The surface that the nanobody covered on its target, a putative SPP1-family phage head-tail adaptor from Celeribacter, was made of strands carrying acidic, basic and hydrophobic side chains, with a proline-containing loop beside them. Every binding outcome here, like every structure, came from computation and was never measured.

Target sequence: MKAGNLDRQVSFERKAEEITETGATLETWETFLTVRAEVRDLMADQVTLDLGEGEKATRVFVIRWTPATITTDDRVTYKGQSYDIRQIVELDRRGGLQITGAAV

Starting nanobody: QVQLVESGGGLVQAGDSLRLSCAASGRTFSTYAMGWFRQALGKEREFVAVIYPYNGFTYYTDSVKGRFTISRDNAKNTVYLQMNSLKPEDTAVYYCARGAEITEDWRSGNWKFKYWGQGTQVTVSS

Predicted starting complex, target first:
């Protein structure tokens, strides 16, 4: 992974519980990680298309390794679009993370 | 709502050990990073330790490495700080925190935690 290719900003969100003014419980999405990423469209990288067909835009996000464990229950937001996380691959010994996301 | 309640502080002698506990409310404890901070009289609050969810990764400020251990018990929604070989400079109010937003500079200790406890006093005498 080349650090110079990390030229975009992405945010990762996790489900959180909030209490409304009426005392009701509301599930929301809370940002827990904001980092720079390389963003790849899958039309140019067929090797990363293990996810099958029929979904909207699928993108690959490459980021530096982070102790903020990302799971497939989390989502990534880039340029106002949310992506369901389908796959997470650690590159080398904590060299980086490759996250495959499908637009929701 | 998230509530954090610290306990276990007190007055001890230099060289003693002390274990702080922080009980958290709310159903998402296990999915968030938990941290300990401290504030000595007349100083800014400073980072002490953090423990991350899932993989259990921990990180400590240099002055406590090897002496302090952060741990968590998700079944009890509790985070602990075991403080060994205490020194007078460890004297401070210790705060528990939850919900850090992290950037790529996570090693700098510039974490932004969303929820904070009320603090528990630790005093280490010579």
């Amino acid at each position: 992974m080349k650090a110079g290719n990390l030229d975009r900003q992405v945010s990762f969100e996790r489900k959180a519980e909030e209490i409304t003014e009426t005392g009701a419980t509301l599930e929301t999405w809370e940002t827990f990680l904001t980092v720079r990423a390389e963003v790849r469209d899958l039309m140019a990288d067929q090797v990363t298309l293990d996810l099958g067909e029929g979904e909207k835009a699928t993108r690959v996000f490459v980021i530096r390794w982070t102790p903020a464990t990302i799971t497939t229950d989390d989502r990534v937001t880039y340029k106002g679009q949310s992506y369901d996380i389908r796959q997470i691959v650690e590159l080398d010994r904590r060299g980086g993370l490759q996250i495959t996301g499908a637009a929701v | 709502q998230v509530q954090l309640v610290e306990s276990g502080g007190g007055l001890v002698q230099a060289g003693d050990s002390l274990r702080l506990s922080c009980a958290a409310s709310g159903r998402t404890f296990s999915t968030y990073a938990m941290g300990w901070f401290r504030q000595a009289l007349g100083k800014e609050r400073e980072f002490v330790a953090v423990i991350y969810p899932y993989n259990g990764f921990t990180y400590y400020t240099d002055s406590v490495k090897g002496r302090f251990t952060i741990s968590r018990d998700n079944a009890k929604n509790t985070v602990y700080l075991q403080m060994n070989s205490l020194k007078p400079e460890d004297t401070a109010v210790y705060y528990c925190a939850r919900g850090a937003e992290i950037t790529e500079d996570w090693r700098s200790g510039n974490w932004k935690f969303k929820y904070w406890g009320q603090g528990t006093q630790v005093t280490v005498s010579s």

Numbering ran sequentially along each chain, with no antibody scheme. Each round made replacements in the binder and compared the variant with the parent, the best design up to that point.

## Round 1: position 101

Aspartate went in place of Glu101, a CDR3 residue that had rested on target Thr31 and hydrogen-bonded to target Thr34. The swap was predicted to leave a weaker binder, and it was dropped. The variant had no reliable pose. Aspartate keeps the charge but is shorter, so reach may have mattered.

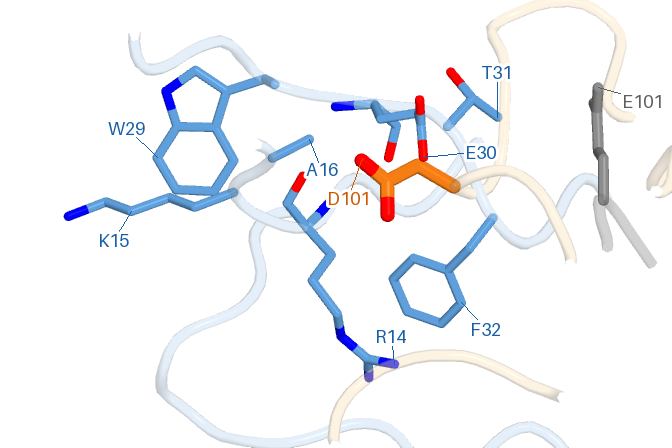
Aspartate in place of Glu101, laid onto the parent's pose near target Thr31 and Phe32, with the old side chain gray, the new one orange and target residues blue. Dashes in these pictures mark polar contacts in a single prediction; a bond that most other predictions lack is treated as absent in the text.

## Round 2: positions 57 and 102

Leucines went in place of Phe57 and Ile102. Phe57, in CDR2, had lain against target Pro67; Ile102, in CDR3, had paired its backbone with target Phe32 and Thr34 and packed on Leu33 and Ala68. Predicted binding went down, and the parent stayed. No trustworthy pose emerged. Isoleucine's beta-branching suits strand pairing, but either replacement could have been responsible.

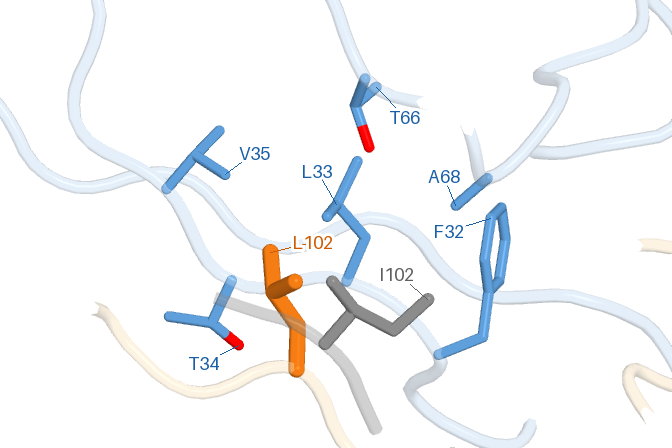
Leucine in place of Ile102, overlaid on the parent's pose beside target Phe32, Leu33, Thr34 and Ala68.

## Round 3: positions 31 and 53

Asparagine went in place of CDR1's Thr31, whose backbone had hydrogen-bonded to target Arg14, and histidine in place of CDR2's Pro53, which had only grazed target Arg14 and Thr69. With these, engagement was expected to be impaired, and neither was kept. The pose was uncertain; losing a rigid proline or a branched threonine may have loosened the loops.

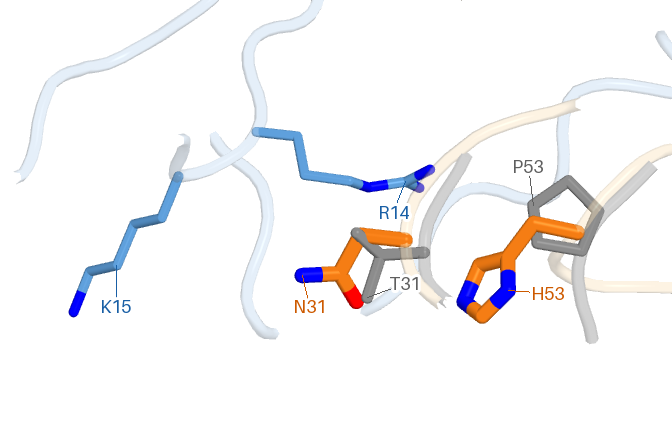
Asparagine in place of Thr31 and histidine in place of Pro53, overlaid on the parent's pose near target Arg14 and Lys15.

## Round 4: position 32

Histidine went in place of Tyr32, a CDR1 residue that had packed and hydrogen-bonded against target Glu30. The computed verdict was worsened binding, so the parent stood. The variant could not be placed with confidence, leaving the cause unclear.

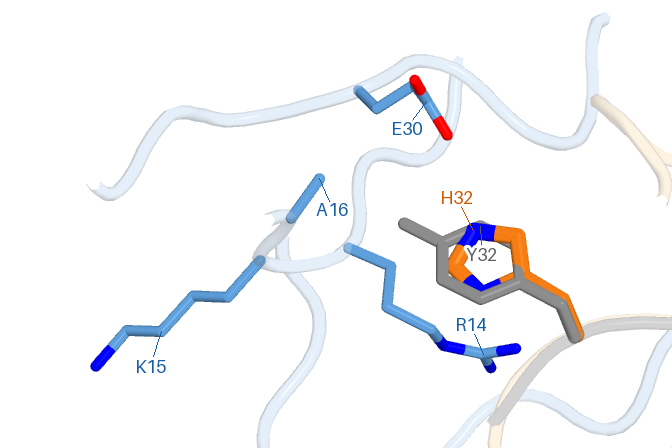
Histidine in place of Tyr32, overlaid on the parent's pose near target Ala16 and Glu30.

## Round 5: positions 52 and 114

Phenylalanine went in place of CDR2's Tyr52, which had packed on target Pro67 and Ala68, and asparagine in place of CDR3's Lys114, which had formed salt bridges with target Glu18 and Glu30. The pair yielded a binder predicted to grip more firmly, and it became the parent.

Phe52 kept the packing, suggesting that this nonpolar patch needed no hydroxyl. Asn114 made no lasting contact, and binder Arg98 lost its bridge to target Glu30. Those exposed ion pairs may have been worth little, though neither replacement was tested alone.

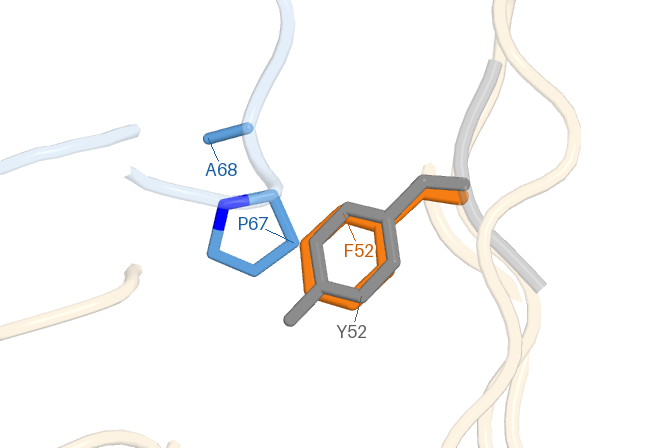
Phenylalanine in place of Tyr52, beside target Pro67 and Ala68.

## Round 6: position 32

Serine went in place of Tyr32, still hydrogen-bonded to target Glu30. This swap was predicted to leave a stronger binder and was carried forward. Ser32 had no steady contact, binder Arg27 gained packing on target Glu17, and binder Glu104 lost a salt bridge to target Arg64. These shifts did not clearly explain the gain.

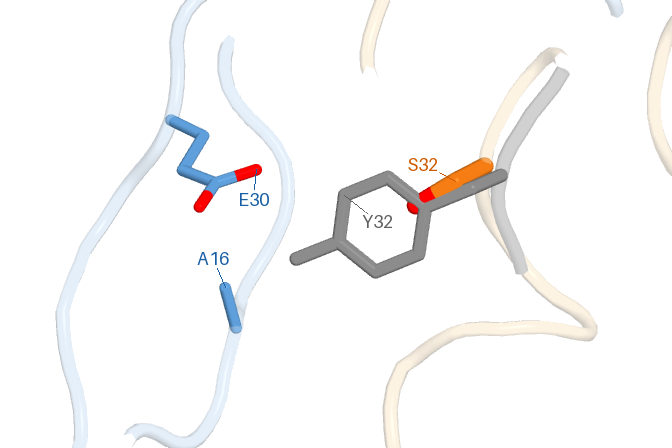
Serine in place of Tyr32, near target Ala16 and Glu30.

## Round 7: positions 26 and 106

Lysine went in place of CDR1's Gly26, which had no regular target contact, and tyrosine in place of CDR3's Trp106, which had packed on target Pro67. Modelled binding went down, and the pair was discarded.

Lys26 made a backbone-to-backbone hydrogen bond with target Ile19, Tyr106 stayed on Pro67, and binder Glu101 gained packing on target Thr34. However, binder Arg27 and Tyr54 lost packing on target Glu17 and Thr71, respectively, which may have outweighed the additions.

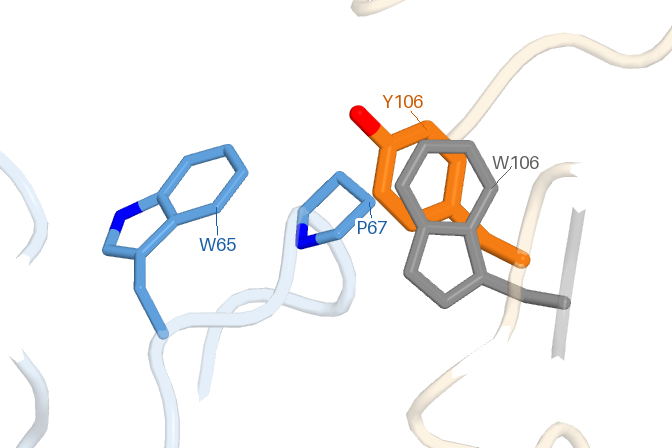
Tyrosine in place of Trp106, beside target Trp65 and Pro67.

## Round 8: positions 32 and 98

Tyrosine went in place of Ser32, which had no stable contact, and methionine in place of CDR3's Arg98, which in this parent again bridged to target Glu30. With both, engagement was expected to be enhanced, and the variant became the parent.

Tyr32 regained its hydrogen bond to Glu30, Met98 made no steady target contact, and binder Arg27 lost its packing on target Glu17. Since serine had earlier outranked tyrosine, the preference at 32 may have depended on residue 98, or methionine may have supplied the gain.

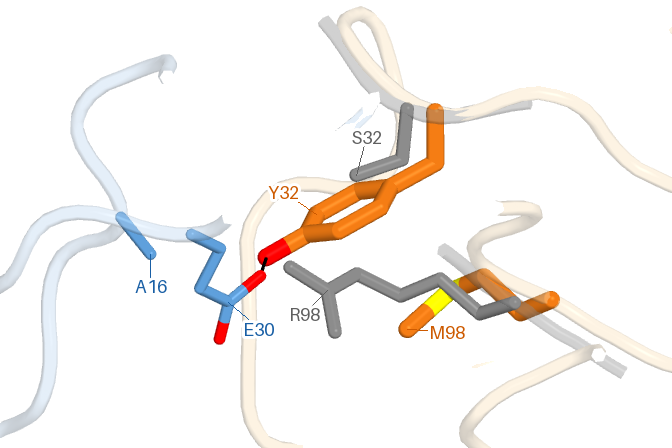
Tyrosine in place of Ser32 and methionine in place of Arg98, near target Ala16 and Glu30.

## Round 9: positions 26 and 106

On this parent, lysine again went in place of the noncontacting Gly26, and tyrosine in place of Trp106, which lay on target Pro67. The predicted verdict was worsened binding, and neither was retained.

Lys26 hydrogen-bonded to the backbone of target Glu17, Tyr106 kept Pro67, and binder Glu101 added packing on target Phe32. Binder Arg27 traded salt bridges with target Glu18 and Glu30 for one with Glu17, hinting that losing the flexible glycine had rearranged CDR1.

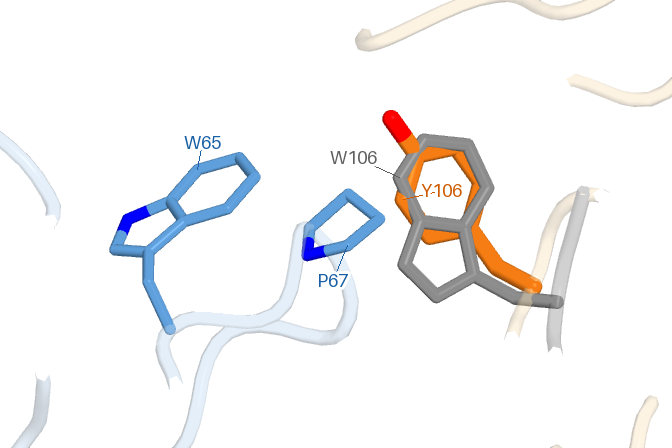
Tyrosine in place of Trp106, with target Trp65 and Pro67.

## Round 10: positions 31 and 115

Tyrosine went in place of binder Thr31, backbone-bonded to target Arg14, and arginine in place of CDR3's Tyr115, hydrogen-bonded to target Glu30. This yielded a binder predicted to grip far less firmly, so the parent remained.

Tyr31 kept the backbone bond and packed on Arg14, while Arg115 bridged to target Glu18 and Glu30. Such favorable-looking contacts did not account for the decline.

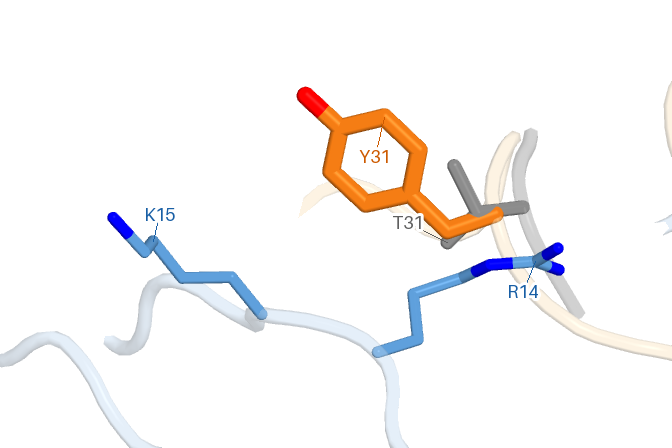
Tyrosine in place of binder Thr31, beside target Arg14 and Lys15.

## Round 11: position 106

Tyrosine alone went in place of Trp106, the residue on target Pro67. The swap was predicted to leave a weaker binder and was not kept. Tyr106 still packed on Pro67, and binder Glu104 regained its bridge to target Arg64. In this parent, the smaller ring may have covered the proline less well.

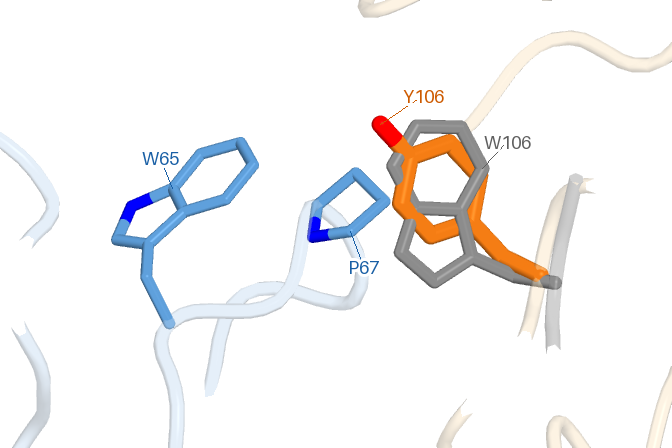
Tyrosine in place of Trp106, next to target Trp65 and Pro67.

## Round 12: positions 54 and 101

Asparagine went in place of CDR2's Tyr54, which had packed on target Arg14, Thr69 and Thr71, and leucine in place of Glu101, which had touched target Thr31 and hydrogen-bonded to Thr34. Computed binding went down sharply, and the parent stayed.

Asn54 retained only Thr69. Leu101 packed along target Thr31, Phe32 and Leu33 without the hydrogen bond, and binder Asn55 lost its bond to the target Pro67 backbone. Lost aromatic coverage and lost polar bonds could both have contributed.

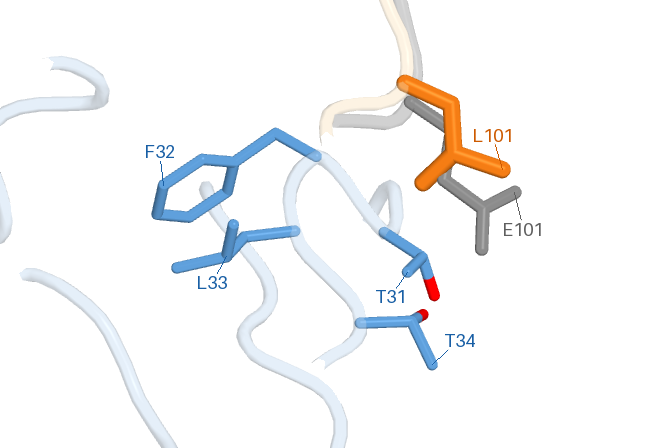
Leucine in place of Glu101, along target Thr31 to Thr34.

## Round 13: positions 57 and 101

Histidine went in place of Phe57, then on target Trp65 and Pro67, and tyrosine in place of Glu101, on target Thr31 and Thr34. With these, engagement was expected to be severely impaired, and both were dropped.

His57 kept the same partners, and Tyr101 packed on both threonines while bonding to Thr34. Binder Tyr59 gained target Pro67, and binder Glu104 bridged to target Arg64. The contacts offered no explanation, though polar histidine may have suited its nonpolar neighbors poorly.

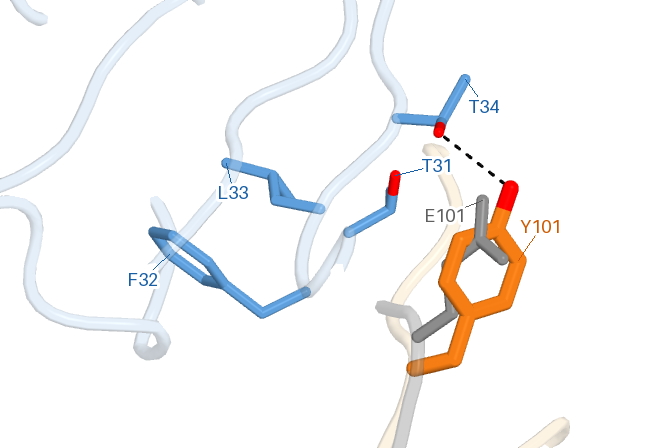
Tyrosine in place of Glu101, along target Thr31 to Thr34.

## Round 14: positions 55 and 106

Leucine went in place of CDR2's Asn55, which had hydrogen-bonded to target Thr69 and the Pro67 backbone, and arginine in place of Trp106, also on Pro67. The modelled verdict was greatly worsened binding, leaving the parent unchanged. No dependable pose was found. Leucine's side chain cannot hydrogen-bond, and arginine put charge where a ring had packed; either could have hurt.

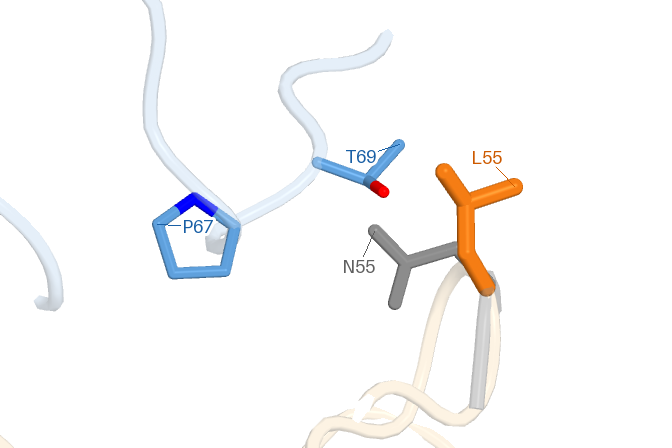
Leucine in place of Asn55, overlaid on the parent's pose near target Pro67 and Thr69.

## Round 15: positions 106 and 113

Tyrosines went in place of Trp106, on target Pro67, and Phe113, a CDR3 residue without steady target contact. They yielded a binder predicted to grip more firmly, which became the parent.

Tyr106 held Pro67, and Tyr113 stayed off the target. Binder Thr31 gained packing on target Arg14 and binder Phe57 on target Arg94, while binder Tyr54 lost target Thr71. Only Tyr113 distinguished this variant from that of round 11, so it apparently helped indirectly, perhaps by shaping CDR3.

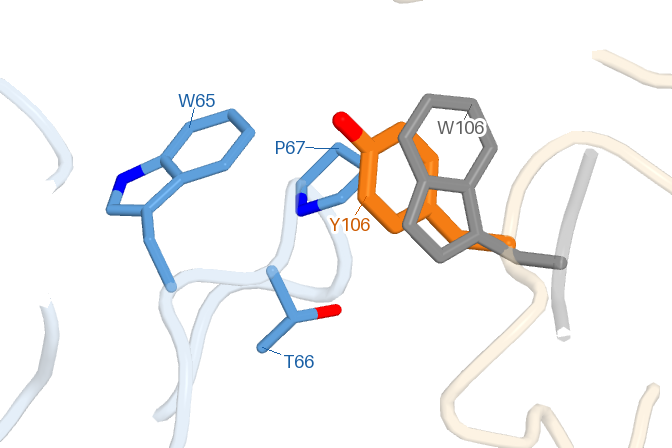
Tyrosine in place of Trp106, beside target Trp65, Thr66 and Pro67.

## Round 16: positions 57 and 104

Methionine went in place of Phe57, which had packed on target Trp65, Pro67 and Arg94. Aspartate went in place of CDR3's Glu104, which had packed on target Val35 and Arg36, bonding to the arginine's backbone and bridging to its side chain. These swaps were predicted to leave a stronger binder and were carried forward.

Met57 kept Trp65 and Pro67, Asp104 kept Val35 and the backbone bond, and binder Tyr106 added target Thr66. The salt bridge appeared dispensable. A pliable methionine or a shorter acid may have let the loops settle closer.

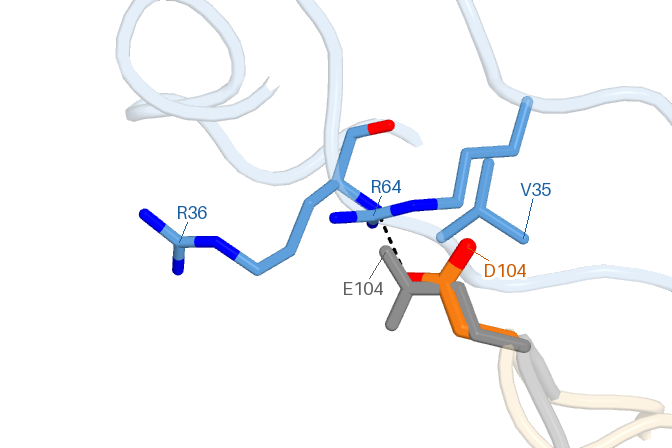
Aspartate in place of Glu104, near target Val35, Arg36 and Arg64.

## Round 17: positions 59 and 102

Arginine went in place of CDR2's Tyr59, which had rested on target Pro67, and aspartate in place of Ile102, paired with the target strand and packed on Leu33 and Ala68. Predicted binding went down steeply, and the parent stood. The pose was unreliable, plausibly because both replacements brought charge to nonpolar contacts.

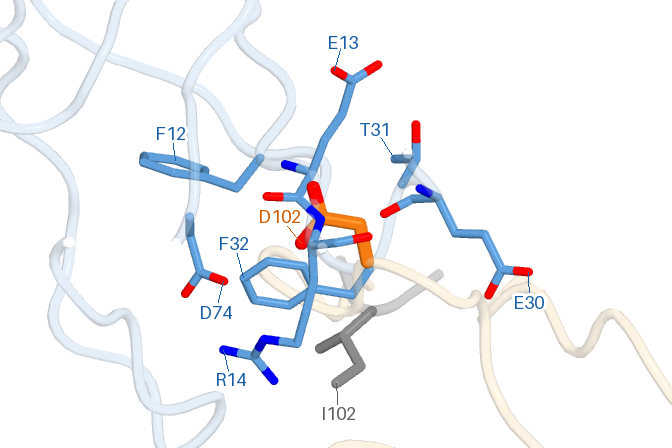
Aspartate in place of Ile102, overlaid on the parent's pose with target Arg14, Glu30, Thr31 and Phe32.

## Round 18: positions 104 and 115

Leucine went in place of Asp104, which had touched target Val35 and bonded to the Arg36 backbone, and arginine in place of Tyr115, bonded to target Glu30. With both, engagement was expected to be badly impaired, and neither was kept. No convincing pose resulted. Leucine removed an acid from a basic neighborhood, but Arg115 had also featured in round 10's decline, so the cause remained open.

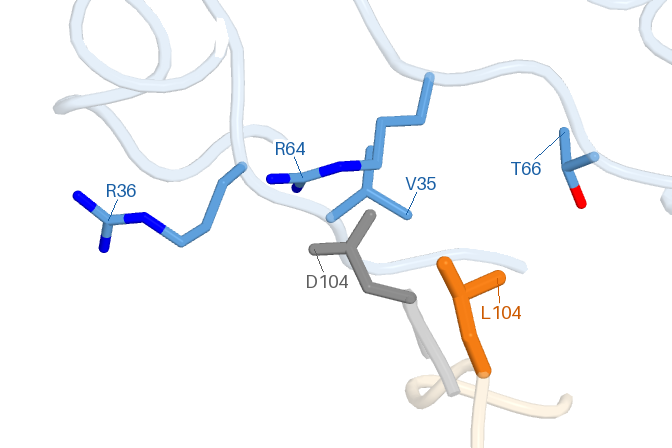
Leucine in place of Asp104, overlaid on the parent's pose near target Val35, Arg36 and Arg64.

## Round 19: position 102

Proline went in place of Ile102, whose backbone had paired with target Phe32 and Thr34 while its side chain met Leu33 and Ala68. The computed verdict was much worsened binding, and the parent was retained. The variant lacked a credible pose. Proline has no backbone NH to donate and probably broke the strand pairing.

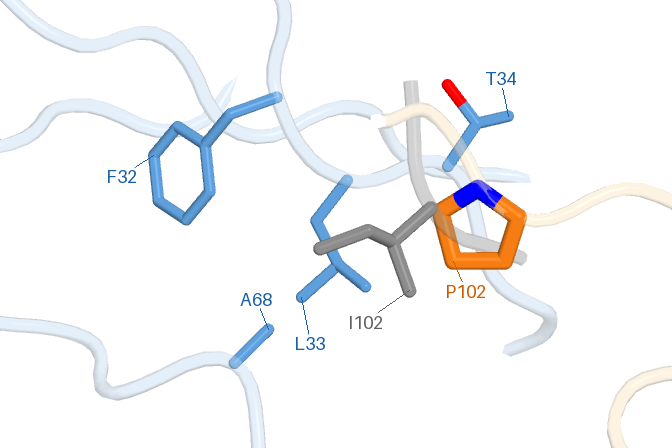
Proline in place of Ile102, overlaid on the parent's pose beside target Phe32, Leu33, Thr34 and Ala68.

## What the predictions favored

The best design came from round 16. It carried Phe52, Met57, Met98, Asp104, Tyr106, Tyr113 and Asn114, had a confidently modelled interface, and was predicted to bind far better than the start.

Final nanobody: QVQLVESGGGLVQAGDSLRLSCAASGRTFSTYAMGWFRQALGKEREFVAVIFPYNGMTYYTDSVKGRFTISRDNAKNTVYLQMNSLKPEDTAVYYCAMGAEITDDYRSGNWKYNYWGQGTQVTVSS

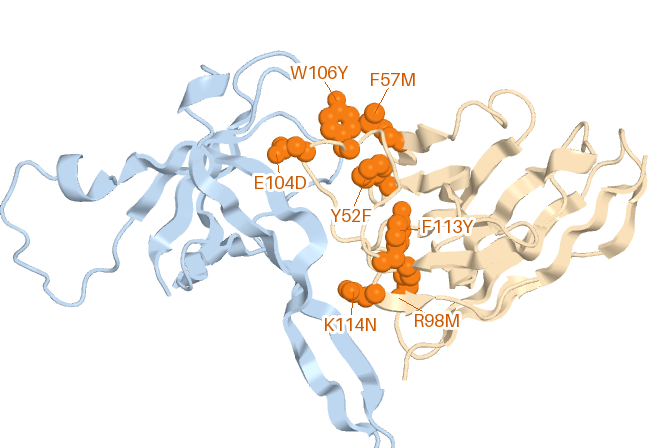
The whole final complex, with the target pale blue, the binder pale orange and side chains that differ from the start as orange spheres.

Along the target strand from Thr31 to Arg36, the predictions favored binder Ile102, a branched hydrophobe whose backbone could pair with target Phe32 and Thr34. Beside it they favored glutamate at 101 and an acid at 104 that could bond to the target Arg36 backbone. Every variant that altered 101 or 102 fared worse, though most carried another replacement.

Around target Pro67, they favored aromatic or nonpolar side chains: binder Phe52, Met57, Tyr59 and Tyr106, the last only in company with Tyr113. Binder Asn55 supplied hydrogen bonds to that loop, while binder Tyr54 and Thr31 covered target Arg14.

At the acidic patch, they favored binder Arg27 bridging to target Glu18 and Glu30, with neutral hydrogen bonds to Glu30 from binder Tyr32 and Tyr115. More positive charge was no sure benefit: designs improved when Lys114 and Arg98 were removed, and declined when Lys26 or Arg115 was added, always alongside another replacement. The predictions argued for avoiding proline at 102, charged or strongly polar side chains on the nonpolar contacts, and salt bridges added merely for their own sake.